# Swapping residues in an antibody against phosphoribosyl-ATP pyrophosphohydrolase

The target was phosphoribosyl-ATP pyrophosphohydrolase from Bacillota, or possibly one domain of it: MKVEYNKIVRDKIPQIIKDSGRTCEYKILGKSEVKDALKEKLIEKAQIFLARPSEDELSDIYELLDAIVESFEYEPLHIDYLKIQNKENKGTYSEKVFLISVDDGQ

The starting antibody Fv, with heavy (HC) and light (LC) chains each numbered sequentially: VH: QVQLQQSGPGLVKPSGTLSLTCAVSGASSSDSFVFSWVRQSPGRGLEWIGGIFVGGEIEYSPSLKSRVTMSVDQPKNQFSLHLTSVTAADTAVYYCARDERKGSYWGQGTLVTVSS VL: DIQLTQSPSSLSVSVGDRVTITCRASQAIGKDLAWYQQKPGKAPKLLLYAADDLQSGVPSRFSGSGSGTDFTLTISSLQPEDFATYYCQHYGKYDFFGGGTKVEIK

The two are predicted to dock like this:
């Protein structure tokens, strides 16, 4: 039975499918198509984590972030710098602050 | 309330195909779930068969992947299991299960007996 | 494959007893472990996930601990409705179940 997928997958997935005795059709995405596909995959992975949190799923999210950095041609060192700057200016999540409301008393 | 309703034949001949369907109703989220098929027998206990994730990604148990196919009919919110070339060792109670943000929900179970 | 070994396989206890059940994984699985309760003729019911996170609607007398390879389910004061079989489960790329622990009335 043919199942439609139409999603970006990890590089070894087509071979894994063939090794299981199945066939698949795939194509290599262009640069702009990859960016959109990775953004959509990030939403899917976040939704899976929300339903069933796990270190396994979190590791997959880390891999996806690396792929996004590469695809968008971001600079990892600049991202690291922004993390440090934000930590200094706004802190982290370590104090577990839950902001309930803000009054715009102006 | 989320409910999982299973259907399918309870008797399958050796070398035949076991086919089950699980219909999901009352789901609290269409976008965040993990769906599973699990079976239970006196000799092997609980055994995971495979899972379907949001976005349509499917994983099969390594021990069953050569004989198992799972699918989803998104419009009907129906999940299907097909297990080929069955033997007496495949006699078990089969469950479907759905994990969501707010809970884990299980079908009622279907006893499938493999017998001539 | 990951094997989960539960101990004991059964125990005979009285209402009010403190019950401790262990689950040992054949390799480190972080905190990706769930506990289920199953009564005869019924589907399993999730009690805890992520080793120690209590599922909504589950009584606070149930608690969990552990990470890595050694995990524990505790019932602080056994109630009549707690006589059942308990299973641990690792969830990730593949899911695996323990062999079960039957908790019986003394």
């Amino acid at each position: 039975m043919k199942v439609e997928y139409n999603k970006i997958v990890r590089d070894k997935i087509p071979q894994i499918i063939k090794d299981s005795g199945r066939t698949c059709e795939y194509k290599i995405l262009g640069k702009s198509e990859v960016k959109d596909a990775l953004k959509e995959k990030l939403i899917e992975k976040a939704q899976i984590f929300l339903a069933r949190p796990s270190e396994d799923e979190l590791s997959d999210i880390y891999e996806l972030l690396d792929a996004i950095v590469e695809s968008f041609e971001y600079e990892p060192l600049h991202i690291d710098y922004l993390k440090i700057q934000n930590k200094e200016n706004k802190g982290t999540y370590s104090e577990k602050v839950f902001l309930i409301s803000v009054d715009d008393g102006q | 309330q989320v409910q999982l309703q299973q259907s399918g034949p309870g008797l399958v001949k050796p070398s035949g195909t076991l086919s089950l369907t699980c219909a999901v109703s009352g789901a609290s989220s269409s976008d965040s779930f993990v769906f599973s098929w699990v079976r239970q027998s006196p000799g092997r206990g609980l055994e995971w068969i495979g899972g379907i994730f949001v976005g349509g990604e499917i994983e099969y148990s390594p021990s069953l992947k050569s004989r198992v196919t799972m699918s989803v009919d998104q419009p009907k919110n129906q999940f299907s299991l097909h297990l080929t070339s069955v033997t007496a060792a495949d006699t078990a109670v089969y469950y479907c299960a759905r994990d969501e943000r707010k809970g884990s929900y299980w079908g009622q179970g279907t006893l499938v007996t493999v017998s001539s | 494959d990951i094997q989960l070994t539960q101990s004991p396989s059964s125990l005979s206890v009285s209402v009010g007893d403190r019950v401790t059940i262990t689950c040992r994984a054949s390799q480190a699985i972080g905190k990706d472990l769930a506990w289920y309760q199953q009564k005869p003729g019924k589907a399993p019911k999730l009690l805890l996930y992520a080793a120690d996170d209590l599922q909504s609607g589950v009584p606070s007398r149930f608690s969990g601990s552990g990470s890595g390879t050694d995990f524990t389910l505790t019932i602080s004061s056994l109630q009549p409705e707690d006589f059942a079989t308990y299973y641990c489960q690792h969830y990730g790329k593949y899911d695996f179940f323990g062999g079960g622990t039957k908790v019986e009335i003394k």

Every structure and outcome here was computed, and none was confirmed by experiment.

## 1. HC V54I and E100W, LC Y91D and G92T

The first mutant altered HC V54 in CDR-H2, HC E100 in CDR-H3, and LC Y91 and G92 in CDR-L3. Their contacts were unknown because the starting antibody could not be placed reliably on the target. The mutant was a poorer predicted binder, and its placement was equally uncertain. The starting design remained the incumbent, the best so far.

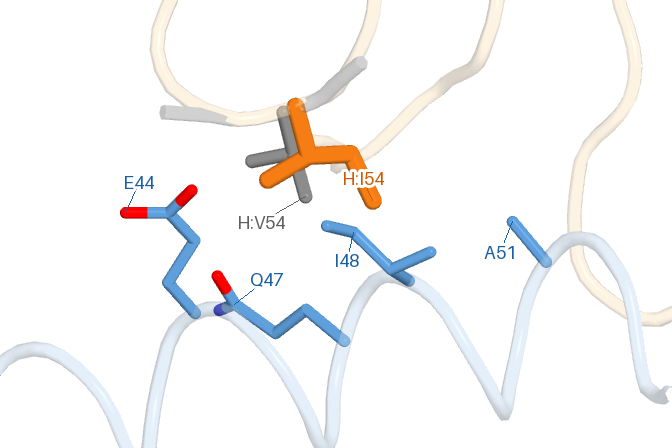
HC V54I near target E44, Q47, I48 and A51, with the old side chain gray, the new one orange and target residues blue. Each close-up shows one of several predicted models, with close polar atoms joined by dashes; the text counts only contacts that most of the models share.

## 2. HC V34I

This swap added one carbon to a CDR-H1 valine with no known partners. Predicted binding was essentially unchanged, and the pose stayed unresolved. The incumbent kept its valine.

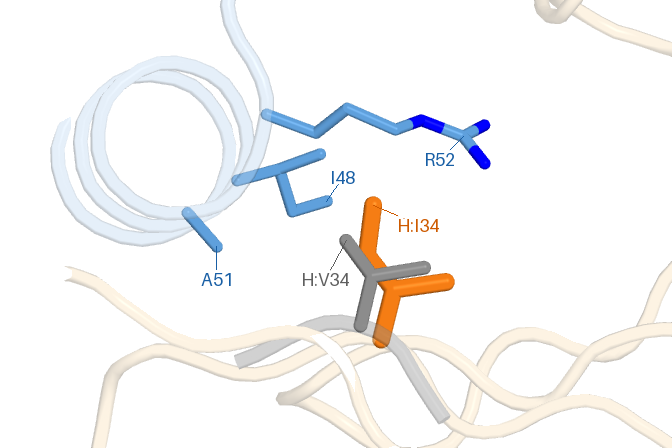
HC V34I with target I48, A51 and R52.

## 3. LC G30V and D32Y

Two CDR-L1 residues, also without assignable contacts, became bulkier and more hydrophobic. The calculation disfavored the pair, and no trustworthy pose emerged to explain why.

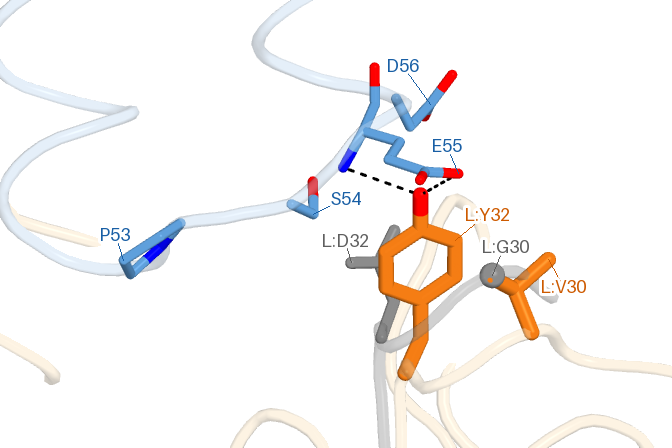
LC D32Y and G30V beside target P53, S54, E55 and D56.

## 4. HC G55R

A long, positive side chain replaced a CDR-H2 glycine whose surroundings were still uncertain. The swap was predicted to weaken binding. Again there were no contacts to read, but glycine allows backbone angles that other residues resist, and this loop may need them.

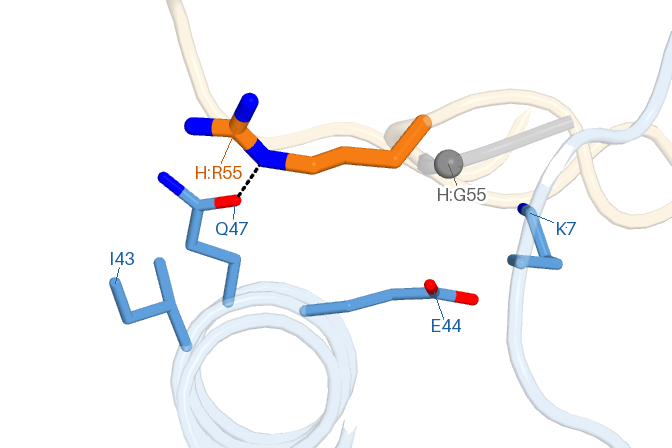
HC G55R with target K7, I43, E44 and Q47.

## 5. LC G92F

LC G92, still without known partners, received an aromatic ring. This was predicted to destabilize the complex, which remained ill-defined. CDR-L3 may have little room here, an idea compatible with the threonine tried in mutant 1.

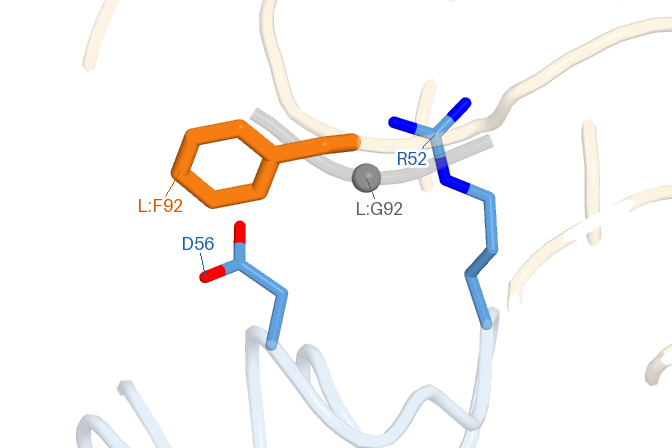
LC G92F near target R52 and D56.

## 6. HC F33Y, LC D52S

This mutant added a hydroxyl in CDR-H1 and removed a negative charge from CDR-L2, at positions with no established contacts. It was a better predicted binder and became the incumbent.

A credible pose now appeared. HC Y33 grazed target Q47 and A51, while LC S52 had no consistent partner. Losing a negative charge might suit this acid-rich target, but the sparse contacts did not reveal which swap mattered.

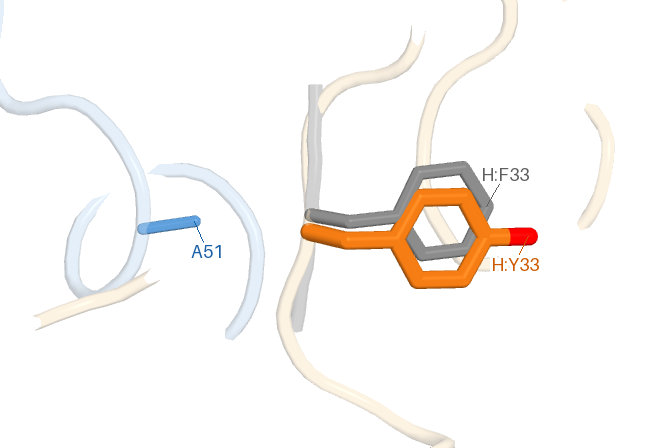
HC F33Y next to target A51.

## 7. LC Y91E

LC Y91 rested against target loop residues R52 and S54 before being swapped for glutamate. Predicted binding weakened sharply, and the pose dissolved.

An acid beside an arginine might look attractive, but the ring's broad surface probably mattered more, and nearby target E55 and D56 could repel a new negative charge. The aspartate in mutant 1 fit this reading, although it had company.

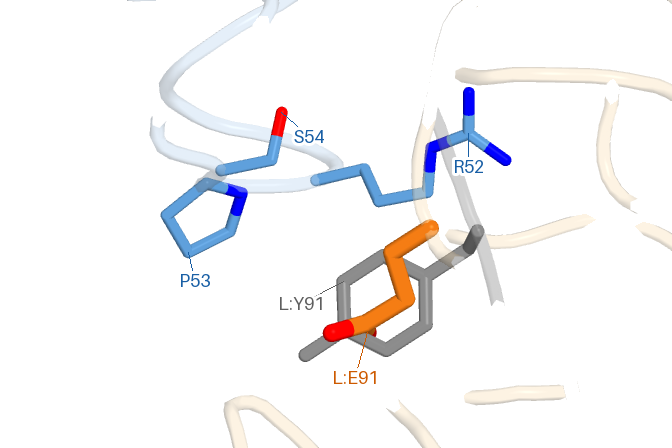
LC Y91E with target R52, P53 and S54.

## 8. HC S32P

HC S32 in CDR-H1 hydrogen-bonded to the backbone of target Q47 and A51 and lay against Q47 and L50. The calculation favored proline, making this mutant the incumbent.

HC P32 gave up the hydrogen bonds but stayed against target Q47 and L50. Its nonpolar ring probably suited that helical surface, and it may also have stiffened the antibody loop.

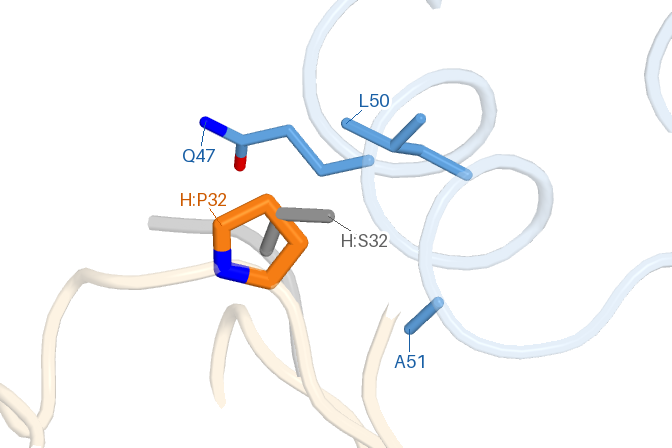
HC S32P against target Q47, L50 and A51.

## 9. HC P32S, Y33F, V54G and S104D

Two reversions came with two new swaps. HC P32 had touched target Q47 and L50, HC Y33 had brushed A51, and HC V54 had leaned on Q47 and I48. HC S104 had no regular partner.

The combination was predicted to destabilize the complex severely, and no dependable pose survived. Undoing the proline probably contributed, given mutant 8, and deleting the valine side chain may have stripped more cover from the same helix.

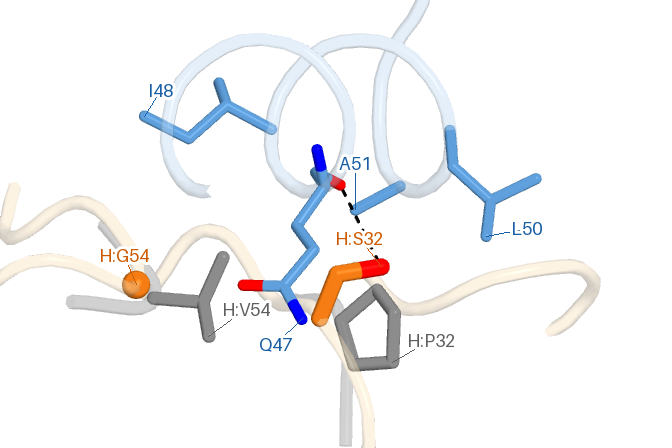
HC P32S and V54G with target Q47, I48, L50 and A51.

## 10. HC S30F, LC G30P

HC S30 had no lasting contact with the target, and LC G30 only skimmed target E55. With phenylalanine and proline in their places, the mutant was a much poorer predicted binder and could no longer be positioned reliably. Such marginal contacts did not explain the loss, though proline may have distorted CDR-L1.

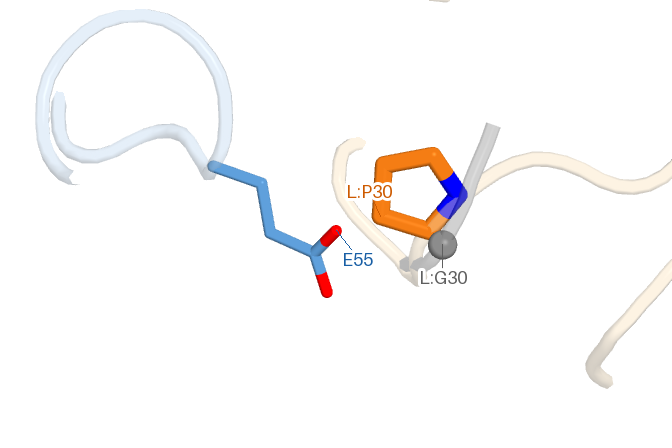
LC G30P near target E55.

## 11. HC S30T and R101P

The noncontacting HC S30 became threonine, while HC R101, which lay against target L50, became proline. The calculation was indifferent, and the incumbent stayed.

HC T30 just reached target Q47, and HC P101 touched both L50 and A51. This suggested that nonpolar contact at position 101 could serve without arginine's charge.

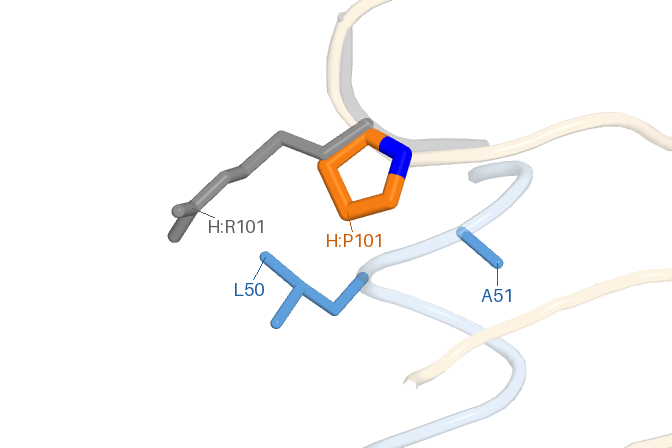
HC R101P beside target L50 and A51.

## 12. HC Y60W

HC Y60 in CDR-H2 sat against target loop residue R22. Tryptophan was predicted to strengthen binding and was carried forward.

HC W60 kept that partner, and its larger ring probably offered arginine a broader face. Framework residue HC S66 also gained a backbone-to-backbone hydrogen bond with target S20 and settled against G21 and R22, so some of the benefit may have been indirect.

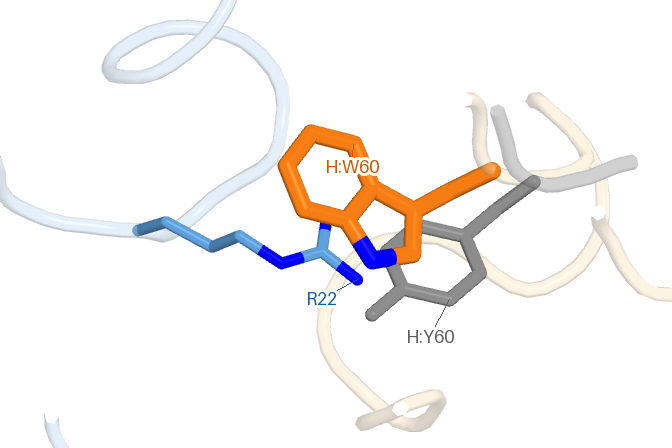
HC Y60W against target R22.

## 13. HC V34N and E100L

HC V34 contacted target R52, while HC E100 made only glancing contact with target A51. Swapping them for asparagine and leucine was strongly disfavored by the calculation, and the pose became uncertain. Position 34 may prefer a nonpolar side chain, since isoleucine had been neutral, but the leucine could equally have been responsible.

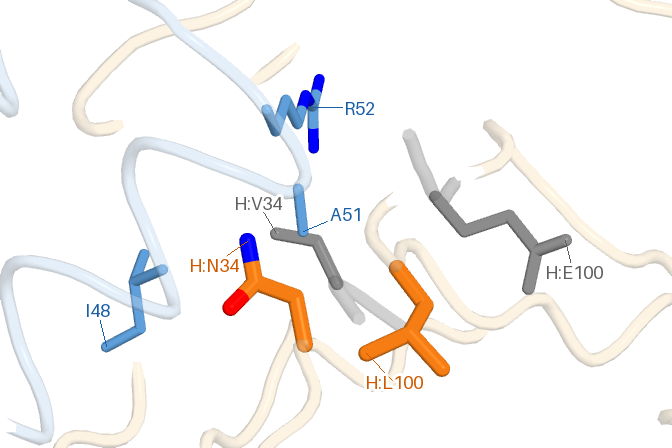
HC V34N and E100L with target I48, A51 and R52.

## 14. HC V54E and D99Q

HC V54 covered target Q47 and I48, and HC D99 in CDR-H3 lay against target R52 and formed a salt bridge with it. Predicted binding held about level, so neither swap was kept.

HC E54 retained only target Q47, while HC Q99 still touched R52 without the charge pairing. Unless the swaps offset each other, neither lost interaction was essential.

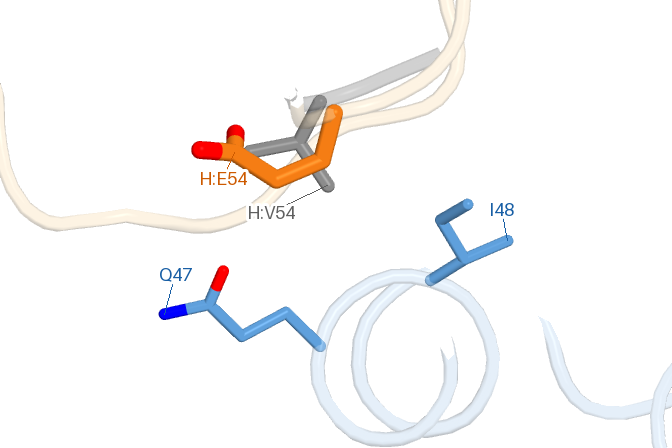
HC V54E near target Q47 and I48.

## 15. HC P32H, LC D95Y

These swaps replaced the proline against target Q47 and L50 and a CDR-L3 aspartate that was salt-bridged to target R52. They were predicted to weaken binding greatly, leaving no reliable pose. Histidine may have fit the helix poorly, or this salt bridge may have mattered more than the one from HC D99. The mutant could not separate the two.

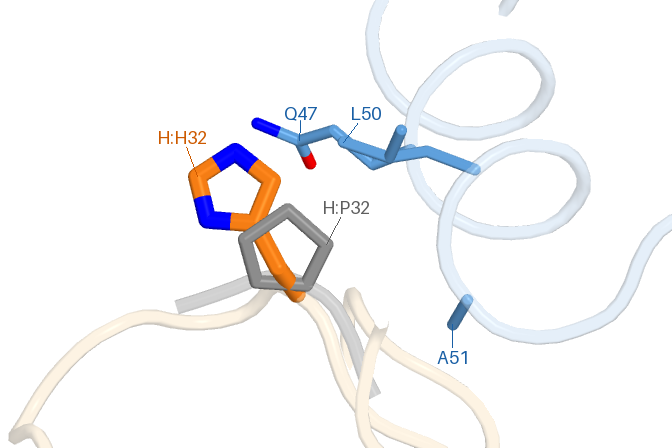
HC P32H with target Q47, L50 and A51.

## 16. HC F53D and V54R, LC G30R and D32H

HC F53 touched target I48, and HC V54 touched Q47 and I48. LC G30 lightly met target E55. LC D32 lay against target S54 and E55, hydrogen-bonding to the E55 backbone despite their like charges.

The mutant was a far poorer predicted binder, with no clear placement. Charging both hydrophobic neighbors of target I48 was a plausible cause, though losing the LC D32 hydrogen bond could also have hurt.

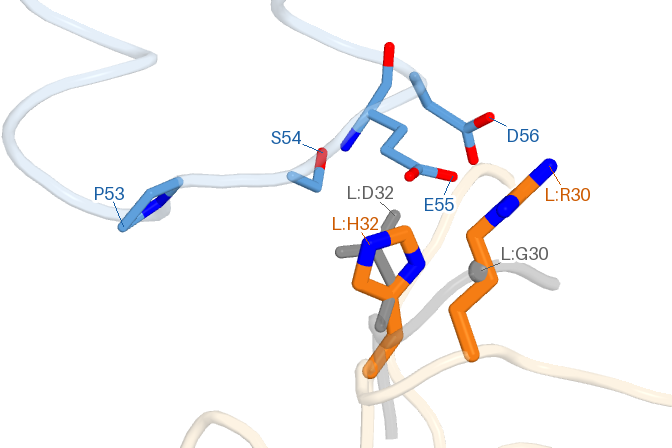
LC D32H and G30R beside target P53, S54, E55 and D56.

## 17. HC D99I and S104Q, LC A51V and Y94I

Of these residues, only HC D99 consistently met the target, through its close contact and salt bridge with R52. The set was predicted to stabilize the complex and replaced the incumbent.

HC I99 still lay against target R52, and the other new side chains made no regular contact. Elsewhere, LC K31 gained a backbone hydrogen bond to target E55, and LC D32 gained a bond to the D56 backbone. Against that, HC E57 lost its salt bridge to target K41, and LC K93 approached the like-charged target K45. A small shift in the pose may explain the gain, but no single swap could be credited.

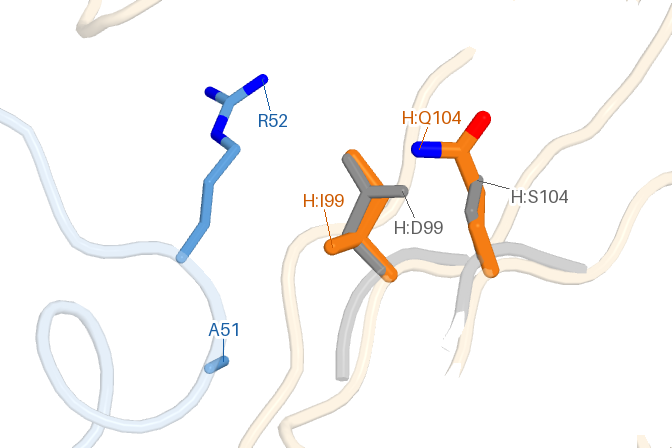
HC D99I and S104Q with target A51 and R52.

## What this target wants from a binder

The best design was mutant 17: VH: QVQLQQSGPGLVKPSGTLSLTCAVSGASSSDPYVFSWVRQSPGRGLEWIGGIFVGGEIEWSPSLKSRVTMSVDQPKNQFSLHLTSVTAADTAVYYCARIERKGQYWGQGTLVTVSS VL: DIQLTQSPSSLSVSVGDRVTITCRASQAIGKDLAWYQQKPGKAPKLLLYAVSDLQSGVPSRFSGSGSGTDFTLTISSLQPEDFATYYCQHYGKIDFFGGGTKVEIK

It carried HC S32P, F33Y, Y60W, D99I and S104Q, plus LC A51V, D52S and Y94I. It was a far better predicted binder than the start, although its modelled interface was only moderately certain.

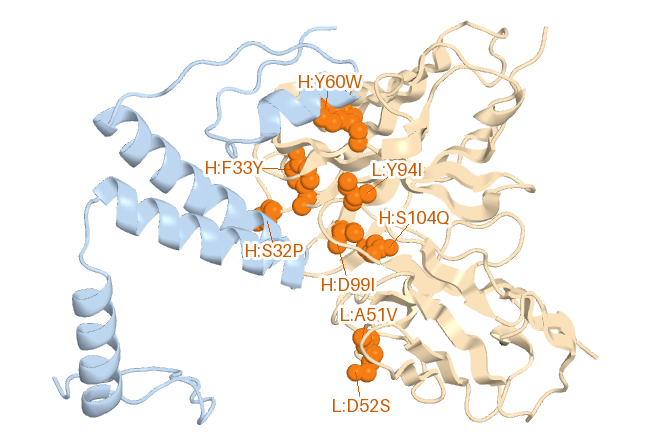
The final complex, with the target pale blue, the binder pale orange and side chains that differ from the start as orange spheres.

The predictions favored nonpolar cover for the target helix bearing Q47, I48 and L50. Proline at HC 32 had direct support, while the case for HC F53 and V54 rested on contacts and combined swaps. At target R22 they favored a large aromatic, HC W60, with backbone hydrogen bonds from the neighboring framework.

Target R52 was the hub, met by HC V34 and I99, the ring of LC Y91 and a salt bridge from LC D95. An acid at HC 99 appeared dispensable. At the edges, the model placed hydrogen bonders LC K31 and D32 by target E55 and D56, positive LC K93 by D56 and D60, and negative HC E57 by K45.

The calculations argued against trading the LC Y91 ring for an acid, and against bulky replacements for HC G55 and LC G92, whose backbones bonded to target K7 and R52 in the final model. More tentatively, they discouraged changing LC G30, making HC V34 polar, or charging HC F53 and V54 together.